# Redesigning a minibinder for a C1q domain-containing protein

The target is a C1q domain-containing protein from Euacanthomorphacea.

Target sequence: MRKGNIPVLLAPMFFSLTVKKVAFSASLLASGDRLIGPFNTHTTIVYKYVATNIGNAYNPNTGFFTAPVRGVYHFEIHIGTFGHASYPTGATIVKNEQPVFSAYELQPSGYGSSGTGVTLLLEVGDVVFVRFGPNSRIYDNQNRHNTFSGHLIFTM

Starting binder: MTAVERAAAELMEFLEFLLRRGFRDFSDPKERERVLREIEKHLGFLRYLRKNAKKVKKAYGLTDEEFEDQVRGREWVLREFYRRYKAQQ

Co-folded model of the target and the binder:
């Protein structure tokens, strides 16, 4: 039994150790201050500023995370924006085509924030991304209040 | 290593069950207690792996880091589900 040659049948728990590091942290705006939305439809959020992209599984041109290995991954989103009486901010973590968990904020004024996280079993090629709800708007700035992050906990 | 391999396969199947289920409430308290006890069983298996770490690392050609990362991650997930399910009414 040697490293990188672990038999699948004899060591199922350890068989995928050759792919060990997948992690990313991204925020909404590449630069500047911007109000995004409102939109009349669900809209994929593309987080343009990449603080970390170990394993290169997050694509800042699409907003998609694509699982390079079967495994257990953790994802988080955080939203923060100016309040508005008529426009909430709602963001949903989506696995492939299935909404999973949402962060939501609606208050008439001030600055509101919300977040959610989820731990998911992903197959190779599964896509995770964030979707902005219809009628949502979001304001961000250089303090990077709006983030999407994730990482591999272990292979399966 | 058939006994260890069977226990590892059972753990992986159980982890898949937990992750597919998520943190849904249990409608039957007996089922909640059964699942909590099964979590404890698998945590016991991971403790067994730690107690036998030298033998396991040698058998599978693992570095200290590879062994620790695999065991620690699964412990973390099992403990998180245990806490969440135990807190349910």
């Amino acid at each position: 039994m040697r490293k990188g040659n672990i038999p699948v049948l004899l060591a199922p728990m350890f068989f995928s150790l050759t792919v060990k590091k997948v992690a990313f942290s991204a925020s909404l705006l590449a630069s500047g201050d911007r109000l995004i939305g409102p939109f009349n439809t669900h809209t994929t959020i593309v987080y343009k500023y990449v603080a970390t992209n170990i394993g290169n599984a997050y694509n800042p041109n699409t907003g998609f995370f694509t699982a390079p290995v079967r495994g257990v991954y953790h994802f988080e989103i955080h939203i923060g924006t100016f309040g508005h009486a008529s426009y909430p901010t709602g963001a949903t973590i989506v696995k492939n085509e299935q909404p999973v968990f949402s962060a939501y904020e609606l208050q008439p004024s001030g600055y509101g924030s919300s977040g959610t996280g989820v731990t998911l079993l992903l197959e190779v090629g599964d896509v995770v991304f964030v979707r902005f709800g219809p009628n949502s708007r979001i304001y961000d700035n250089q303090n990077r209040h709006n983030t999407f992050s994730g990482h591999l906990i272990f292979t399966m | 290593m058939t006994a260890v391999e069977r226990a590892a396969a059972e753990l992986m199947e159980f982890l898949e069950f937990l992750l597919r289920r998520g943190f849904r409430d249990f409608s039957d308290p007996k089922e909640r207690e059964r699942v909590l006890r099964e979590i404890e069983k698998h945590l016991g298996f991971l403790r067994y792996l730690r107690k036998n770490a030298k033998k396991v690392k040698k058998a599978y050609g693992l570095t200290d880091e590879e062994f620790e990362d695999q065991v620690r991650g699964r412990e973390w997930v099992l403990r998180e589900f245990y806490r969440r399910y135990k807190a349910q009414q």

All structures and effects on binding described here are computed predictions, not laboratory measurements.

## 1. Lys58→Ala and Gly73→Asn

With Lys58→Ala in the binder's second helix and Gly73→Asn in its third, predicted binding falls. Neither this mutant nor the starting design can be placed reliably on the target, so contacts cannot explain the drop. The starting design remains the reference, the best design so far and the parent of the next mutant.

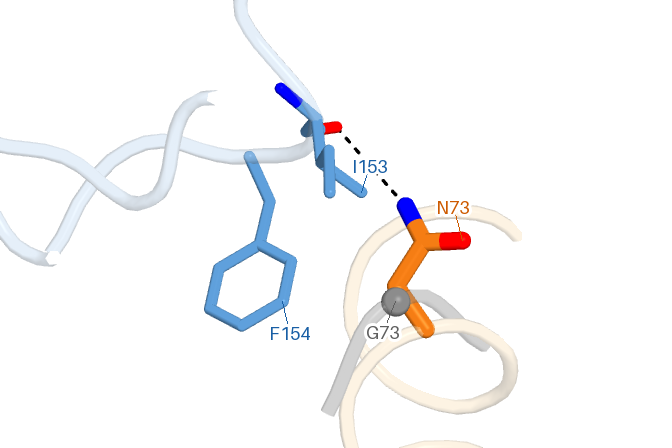
Binder Gly73→Asn beside target Ile153 and Phe154, with the old residue in gray, the new one in orange and the target's in blue. Dashes in these pictures mark polar contacts in a single prediction; a bond that most other predictions lack is treated as absent in the text.

## 2. Leu15→Trp and Val77→Met

Leu15→Trp in helix 1 and Val77→Met in helix 3 weaken predicted binding. Both enlarge a hydrophobic side chain, but the binder's placement stays uncertain, and neither is kept.

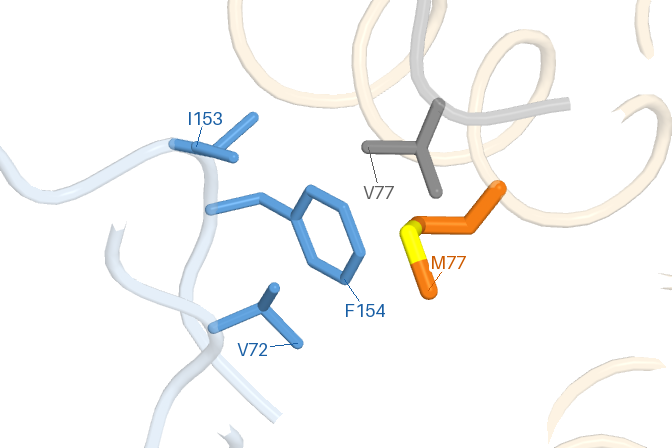
Binder Val77→Met with target Val72, Ile153 and Phe154.

## 3. Glu16→Ile and Leu19→Met

Carrying Glu16→Ile and Leu19→Met, the binder is expected to bind less readily. Helix 1 loses a negative charge and trades a branched side chain for a flexible one. Without a dependable pose, the cause is unclear. The reference stands.

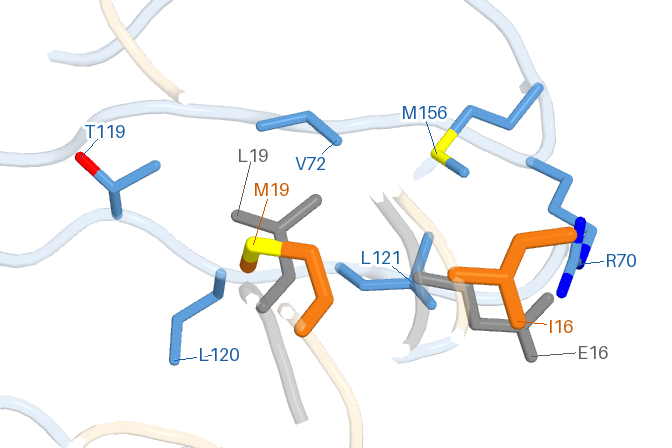
Binder Glu16→Ile and Leu19→Met near target Arg70, Val72, Leu121 and Met156.

## 4. Glu5→Ala and Leu49→Arg

The next mutant combines Glu5→Ala in helix 1 with Leu49→Arg in helix 2, and modelled binding declines. Both make the binder more positive, but no clear docking arrangement emerges, and they are dropped.

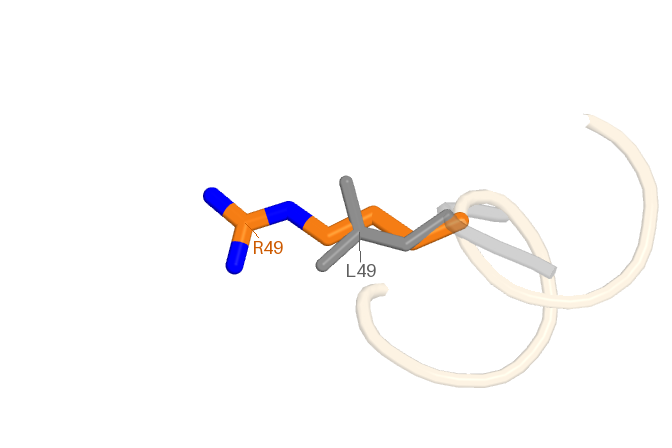
Binder Leu49→Arg, with the old binder laid onto the new pose and no target residue close enough to draw.

## 5. Leu49→Arg and Glu66→His

With Leu49→Arg now paired with Glu66→His in helix 3, predicted binding falls again, and the reference is unchanged. The shared arginine is a suspect, but it is never tested alone and the pose remains unresolved.

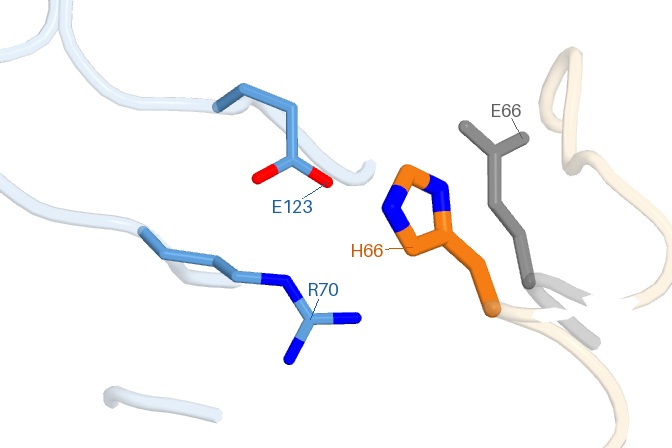
Binder Glu66→His near target Arg70 and Glu123, with the old binder laid onto the new pose.

## 6. Tyr60→Leu and Leu62→His

Tyr60→Leu in helix 2 and Leu62→His in the following loop leave predicted binding about where it is. With no trustworthy interface before or after, this says little about either position. Neither substitution is carried forward.

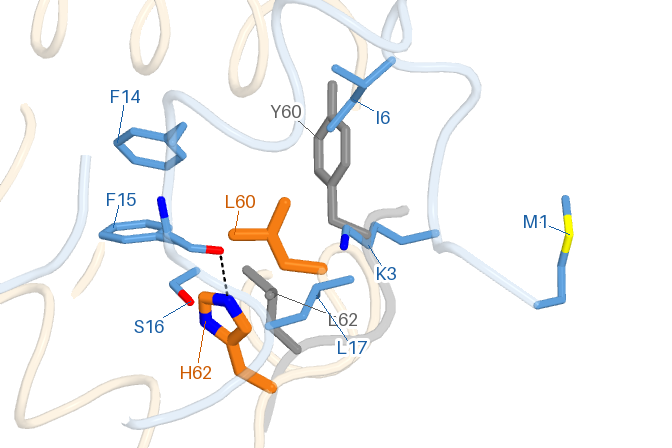
Binder Tyr60→Leu and Leu62→His with target residues including Phe14, Phe15 and Leu17.

## 7. Phe23→Tyr and Arg84→Phe

Given Phe23→Tyr in the loop after helix 1 and Arg84→Phe in helix 3, the binder is predicted to bind far more readily. This mutant becomes the reference.

A well-defined pose now appears. Binder Tyr23 rests against target Phe101, Val118 and Thr119, and hydrogen-bonds to the Thr119 backbone. Tyrosine keeps phenylalanine's ring and adds a hydroxyl, which plausibly fixes the ring's position on this largely nonpolar patch. Binder Phe84 makes no consistent contact, but the substitutions arrive together, so tyrosine cannot take sole credit.

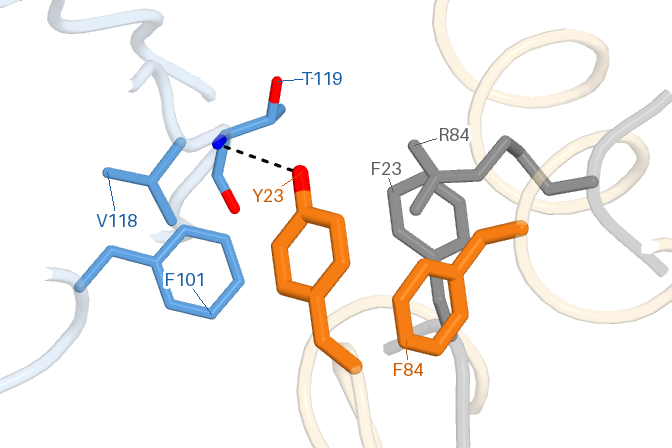
Binder Phe23→Tyr and Arg84→Phe, shown with target Phe101, Val118 and Thr119.

## 8. Leu15→Val and Lys58→Glu

The binder takes Leu15→Val in helix 1 and Lys58→Glu in helix 2. Computed binding declines, so neither is kept.

Binder Leu15 grazes target Phe154 and Met156, while the shorter valine reaches only Phe154. Binder Met12 also loses target Met156, although binder Phe67 gains target Phe14. Thinner packing around Met156 may be the cost. Binder position 58 has no stable contact either way, but its charge reversal could act indirectly.

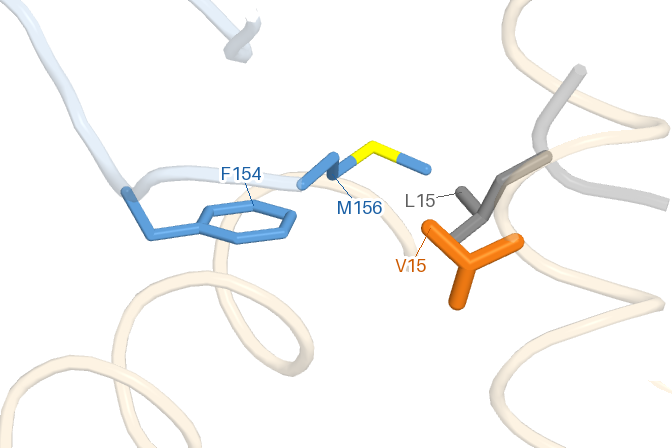
Binder Leu15→Val beside target Phe154 and Met156.

## 9. Leu62→Val and Glu65→Leu

With Leu62→Val in the loop and Glu65→Leu in helix 3, predicted binding falls, and the reference holds.

Binder residue 62 switches from target Leu17 to Phe15. Binder Leu65 still meets target Val19 but cannot form glutamate's salt bridge with target Lys21, and binder Met12 loses target Met156. New packing against target Leu10, Phe15 and Val19 apparently does not compensate.

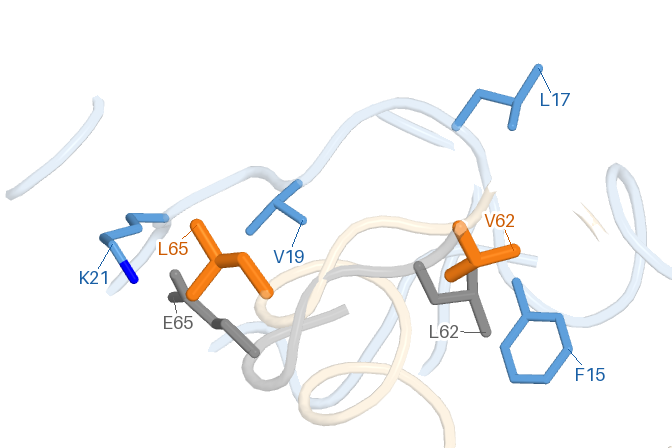
Binder Leu62→Val and Glu65→Leu with target Phe15, Leu17, Val19 and Lys21.

## 10. Gly73→Asn and Glu80→Arg

Gly73→Asn and Glu80→Arg, both in helix 3, strengthen predicted binding and enter the reference.

Where binder Gly73 only brushes target Ile153 and Phe154, asparagine packs against both and hydrogen-bonds to the Ile153 backbone. Binder Glu80 has no steady partner, whereas the longer arginine hydrogen-bonds to target Thr119 and the backbone of Gly117. The pose shifts, bringing binder Phe84 onto target Phe101 and breaking the salt bridge from binder Glu65 to target Lys21.

Hydrogen bonds to the target's strands probably drive the gain. Gly73→Asn also appears in the less successful mutant 1, so its value may depend on the accompanying substitution or an established pose.

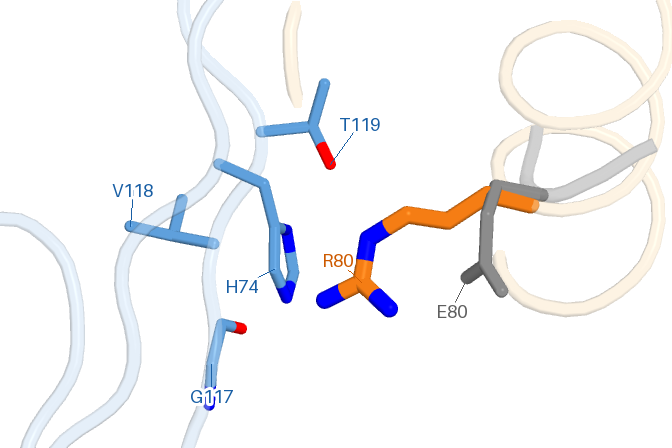
Binder Glu80→Arg with target His74, Gly117, Val118 and Thr119.

## 11. Glu5→Ser and Glu16→Val

Bearing Glu5→Ser and Glu16→Val in helix 1, the binder is expected to bind less readily. Both are discarded.

Binder Val16 preserves the packing against target Met156 but gives up glutamate's salt bridge to target Arg70. That seems the likelier cost, though binder Ser5 also loses light contact with target Ala11 and Pro12.

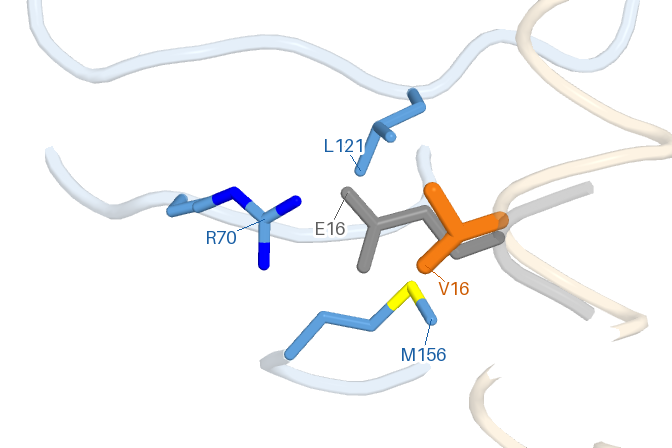
Binder Glu16→Val near target Arg70, Leu121 and Met156.

## 12. Met12→Trp and Leu19→Phe

Helix 1 receives Met12→Trp and Leu19→Phe. Modelled binding improves, making this mutant the reference.

Binder Phe19 covers the same target residues as leucine: Val72, Thr119, Leu120 and Leu121. Binder Trp12 keeps target Met156, while binder positions 11 and 12 stop packing against target Phe14. Binder Leu15 now settles onto target Phe154 and Met156. The larger aromatics may fill this hydrophobic surface better, though their contributions cannot be separated.

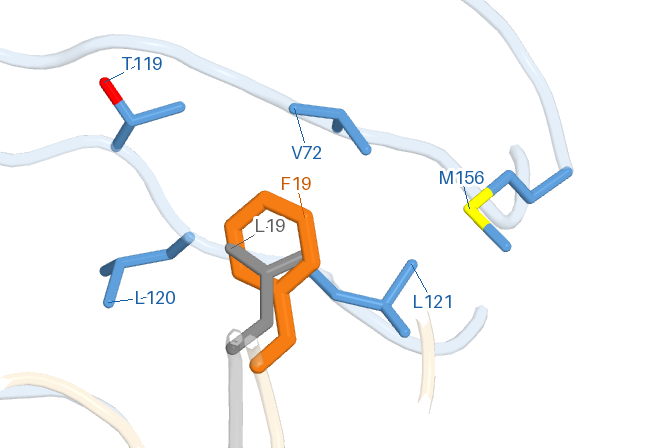
Binder Leu19→Phe with target Val72, Thr119, Leu120, Leu121 and Met156.

## 13. Phe19→Asp and Tyr23→His

With Phe19→Asp in helix 1 and Tyr23→His in the adjoining loop, predicted binding falls sharply. The reference is retained.

The binder no longer has a reliable pose. In the reference, these two rings span target Val72, Phe101 and Val118 through Leu121. Aspartate would bring a charge onto that mostly nonpolar surface, and histidine is smaller and lacks tyrosine's hydroxyl. Either could undermine the interface.

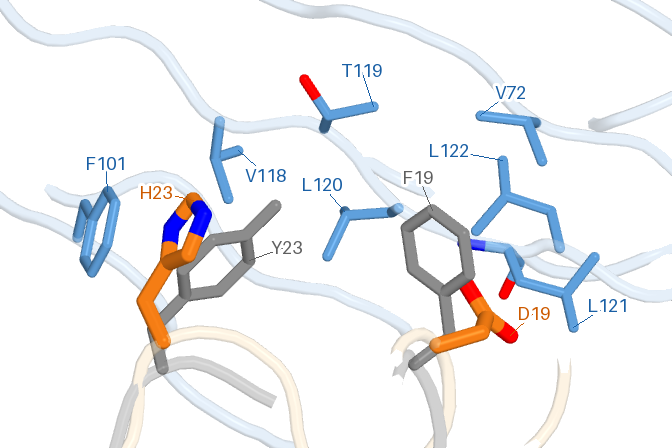
Binder Phe19→Asp and Tyr23→His laid onto the earlier design's pose, with target Val72, Phe101 and Val118 through Leu122.

## 14. Glu66→Asp and Trp76→Tyr

Glu66→Asp and Trp76→Tyr in helix 3 weaken predicted binding and are set aside.

Binder Trp76 bridges target His74, Thr119 and Ile153, while tyrosine retains only Ile153, suggesting that a single ring is too small here. Binder Asp66 sits more firmly against target Leu17 than glutamate does, but that does not rescue the mutant.

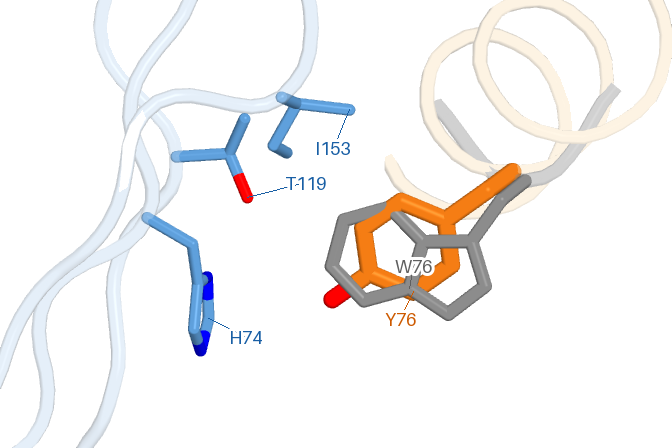
Binder Trp76→Tyr with target His74, Thr119 and Ile153.

## 15. Trp76→Phe and Arg80→Leu

Helix 3 takes Trp76→Phe and Arg80→Leu. The computed outcome is a decline in binding, leaving the reference in place.

Like tyrosine, binder Phe76 keeps only target Ile153. Binder Leu80 touches target Thr119 but cannot replace arginine's hydrogen bonds. The pose shifts: helix 1 gains contacts with target Leu10 and Pro12 but loses some with Phe154 and Met156, and binder Asn73 loses its hydrogen bond. The pair seems to loosen the hold on the target's strands.

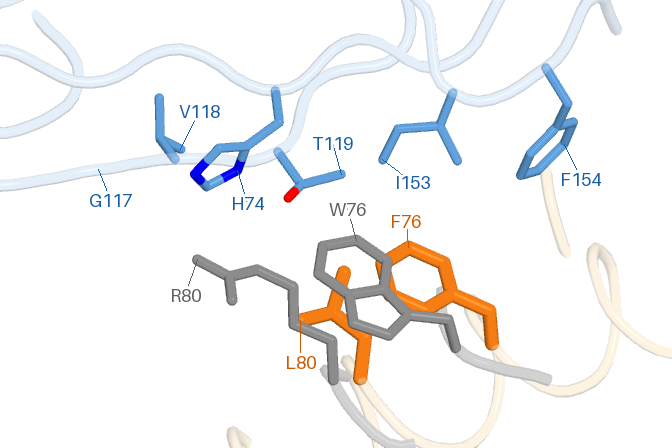
Binder Trp76→Phe and Arg80→Leu near target His74, Gly117, Thr119 and Ile153.

## 16. Leu11→Asp and Asn73→Ala

With Leu11→Asp in helix 1 and Asn73→Ala in helix 3, predicted binding falls steeply, and neither is kept.

The binder's placement becomes uncertain. Alanine lacks the amide that likely anchors binder Asn73 to the backbone of target Ile153. Binder Leu11 only skims target Met13, but an aspartate there might destabilize the binder's own helix, so the blame remains unassigned.

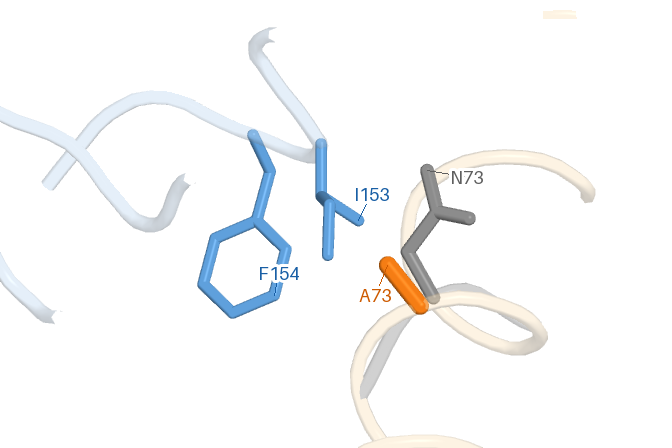
Binder Asn73→Ala laid onto the earlier design's pose, beside target Ile153 and Phe154.

## The final design

Mutant 12 is the best overall, with far better predicted binding than the start. It carries Met12→Trp, Leu19→Phe, Phe23→Tyr, Gly73→Asn, Glu80→Arg and Arg84→Phe, and its interface is modelled with confidence.

Final binder: MTAVERAAAELWEFLEFLFRRGYRDFSDPKERERVLREIEKHLGFLRYLRKNAKKVKKAYGLTDEEFEDQVRNREWVLRRFYRFYKAQQ

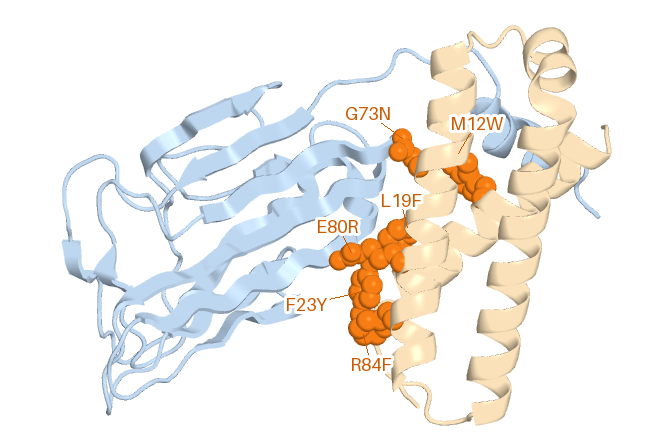
The whole final complex, with the target pale blue, the binder pale orange and side chains that differ from the start as orange spheres.

## What this target wants

The predictions favor large aromatics over the target's strands: binder Phe19 on target Val72 and Leu121, binder Tyr23 on target Phe101 and Val118, and binder Trp76 across target His74, Thr119 and Ile153. Binder Trp12, Leu15 and Val77 add hydrophobic cover around target Phe154 and Met156, while binder Leu49, Tyr60 and Leu62 gather around target Phe14 and Phe15.

They also favor well-placed polar groups. Binder Tyr23, Asn73 and Arg80 hydrogen-bond to the target backbone at Thr119, Ile153 and Gly117 respectively, and binder Glu16 pairs with target Arg70.

Because substitutions come in pairs, warnings about single binder positions are inferences. Still, the predictions argue against shrinking Leu15 or Trp76, putting aspartate at position 11 or 19, swapping Tyr23 for histidine, or replacing Glu16, Asn73 or Arg80 with nonpolar side chains.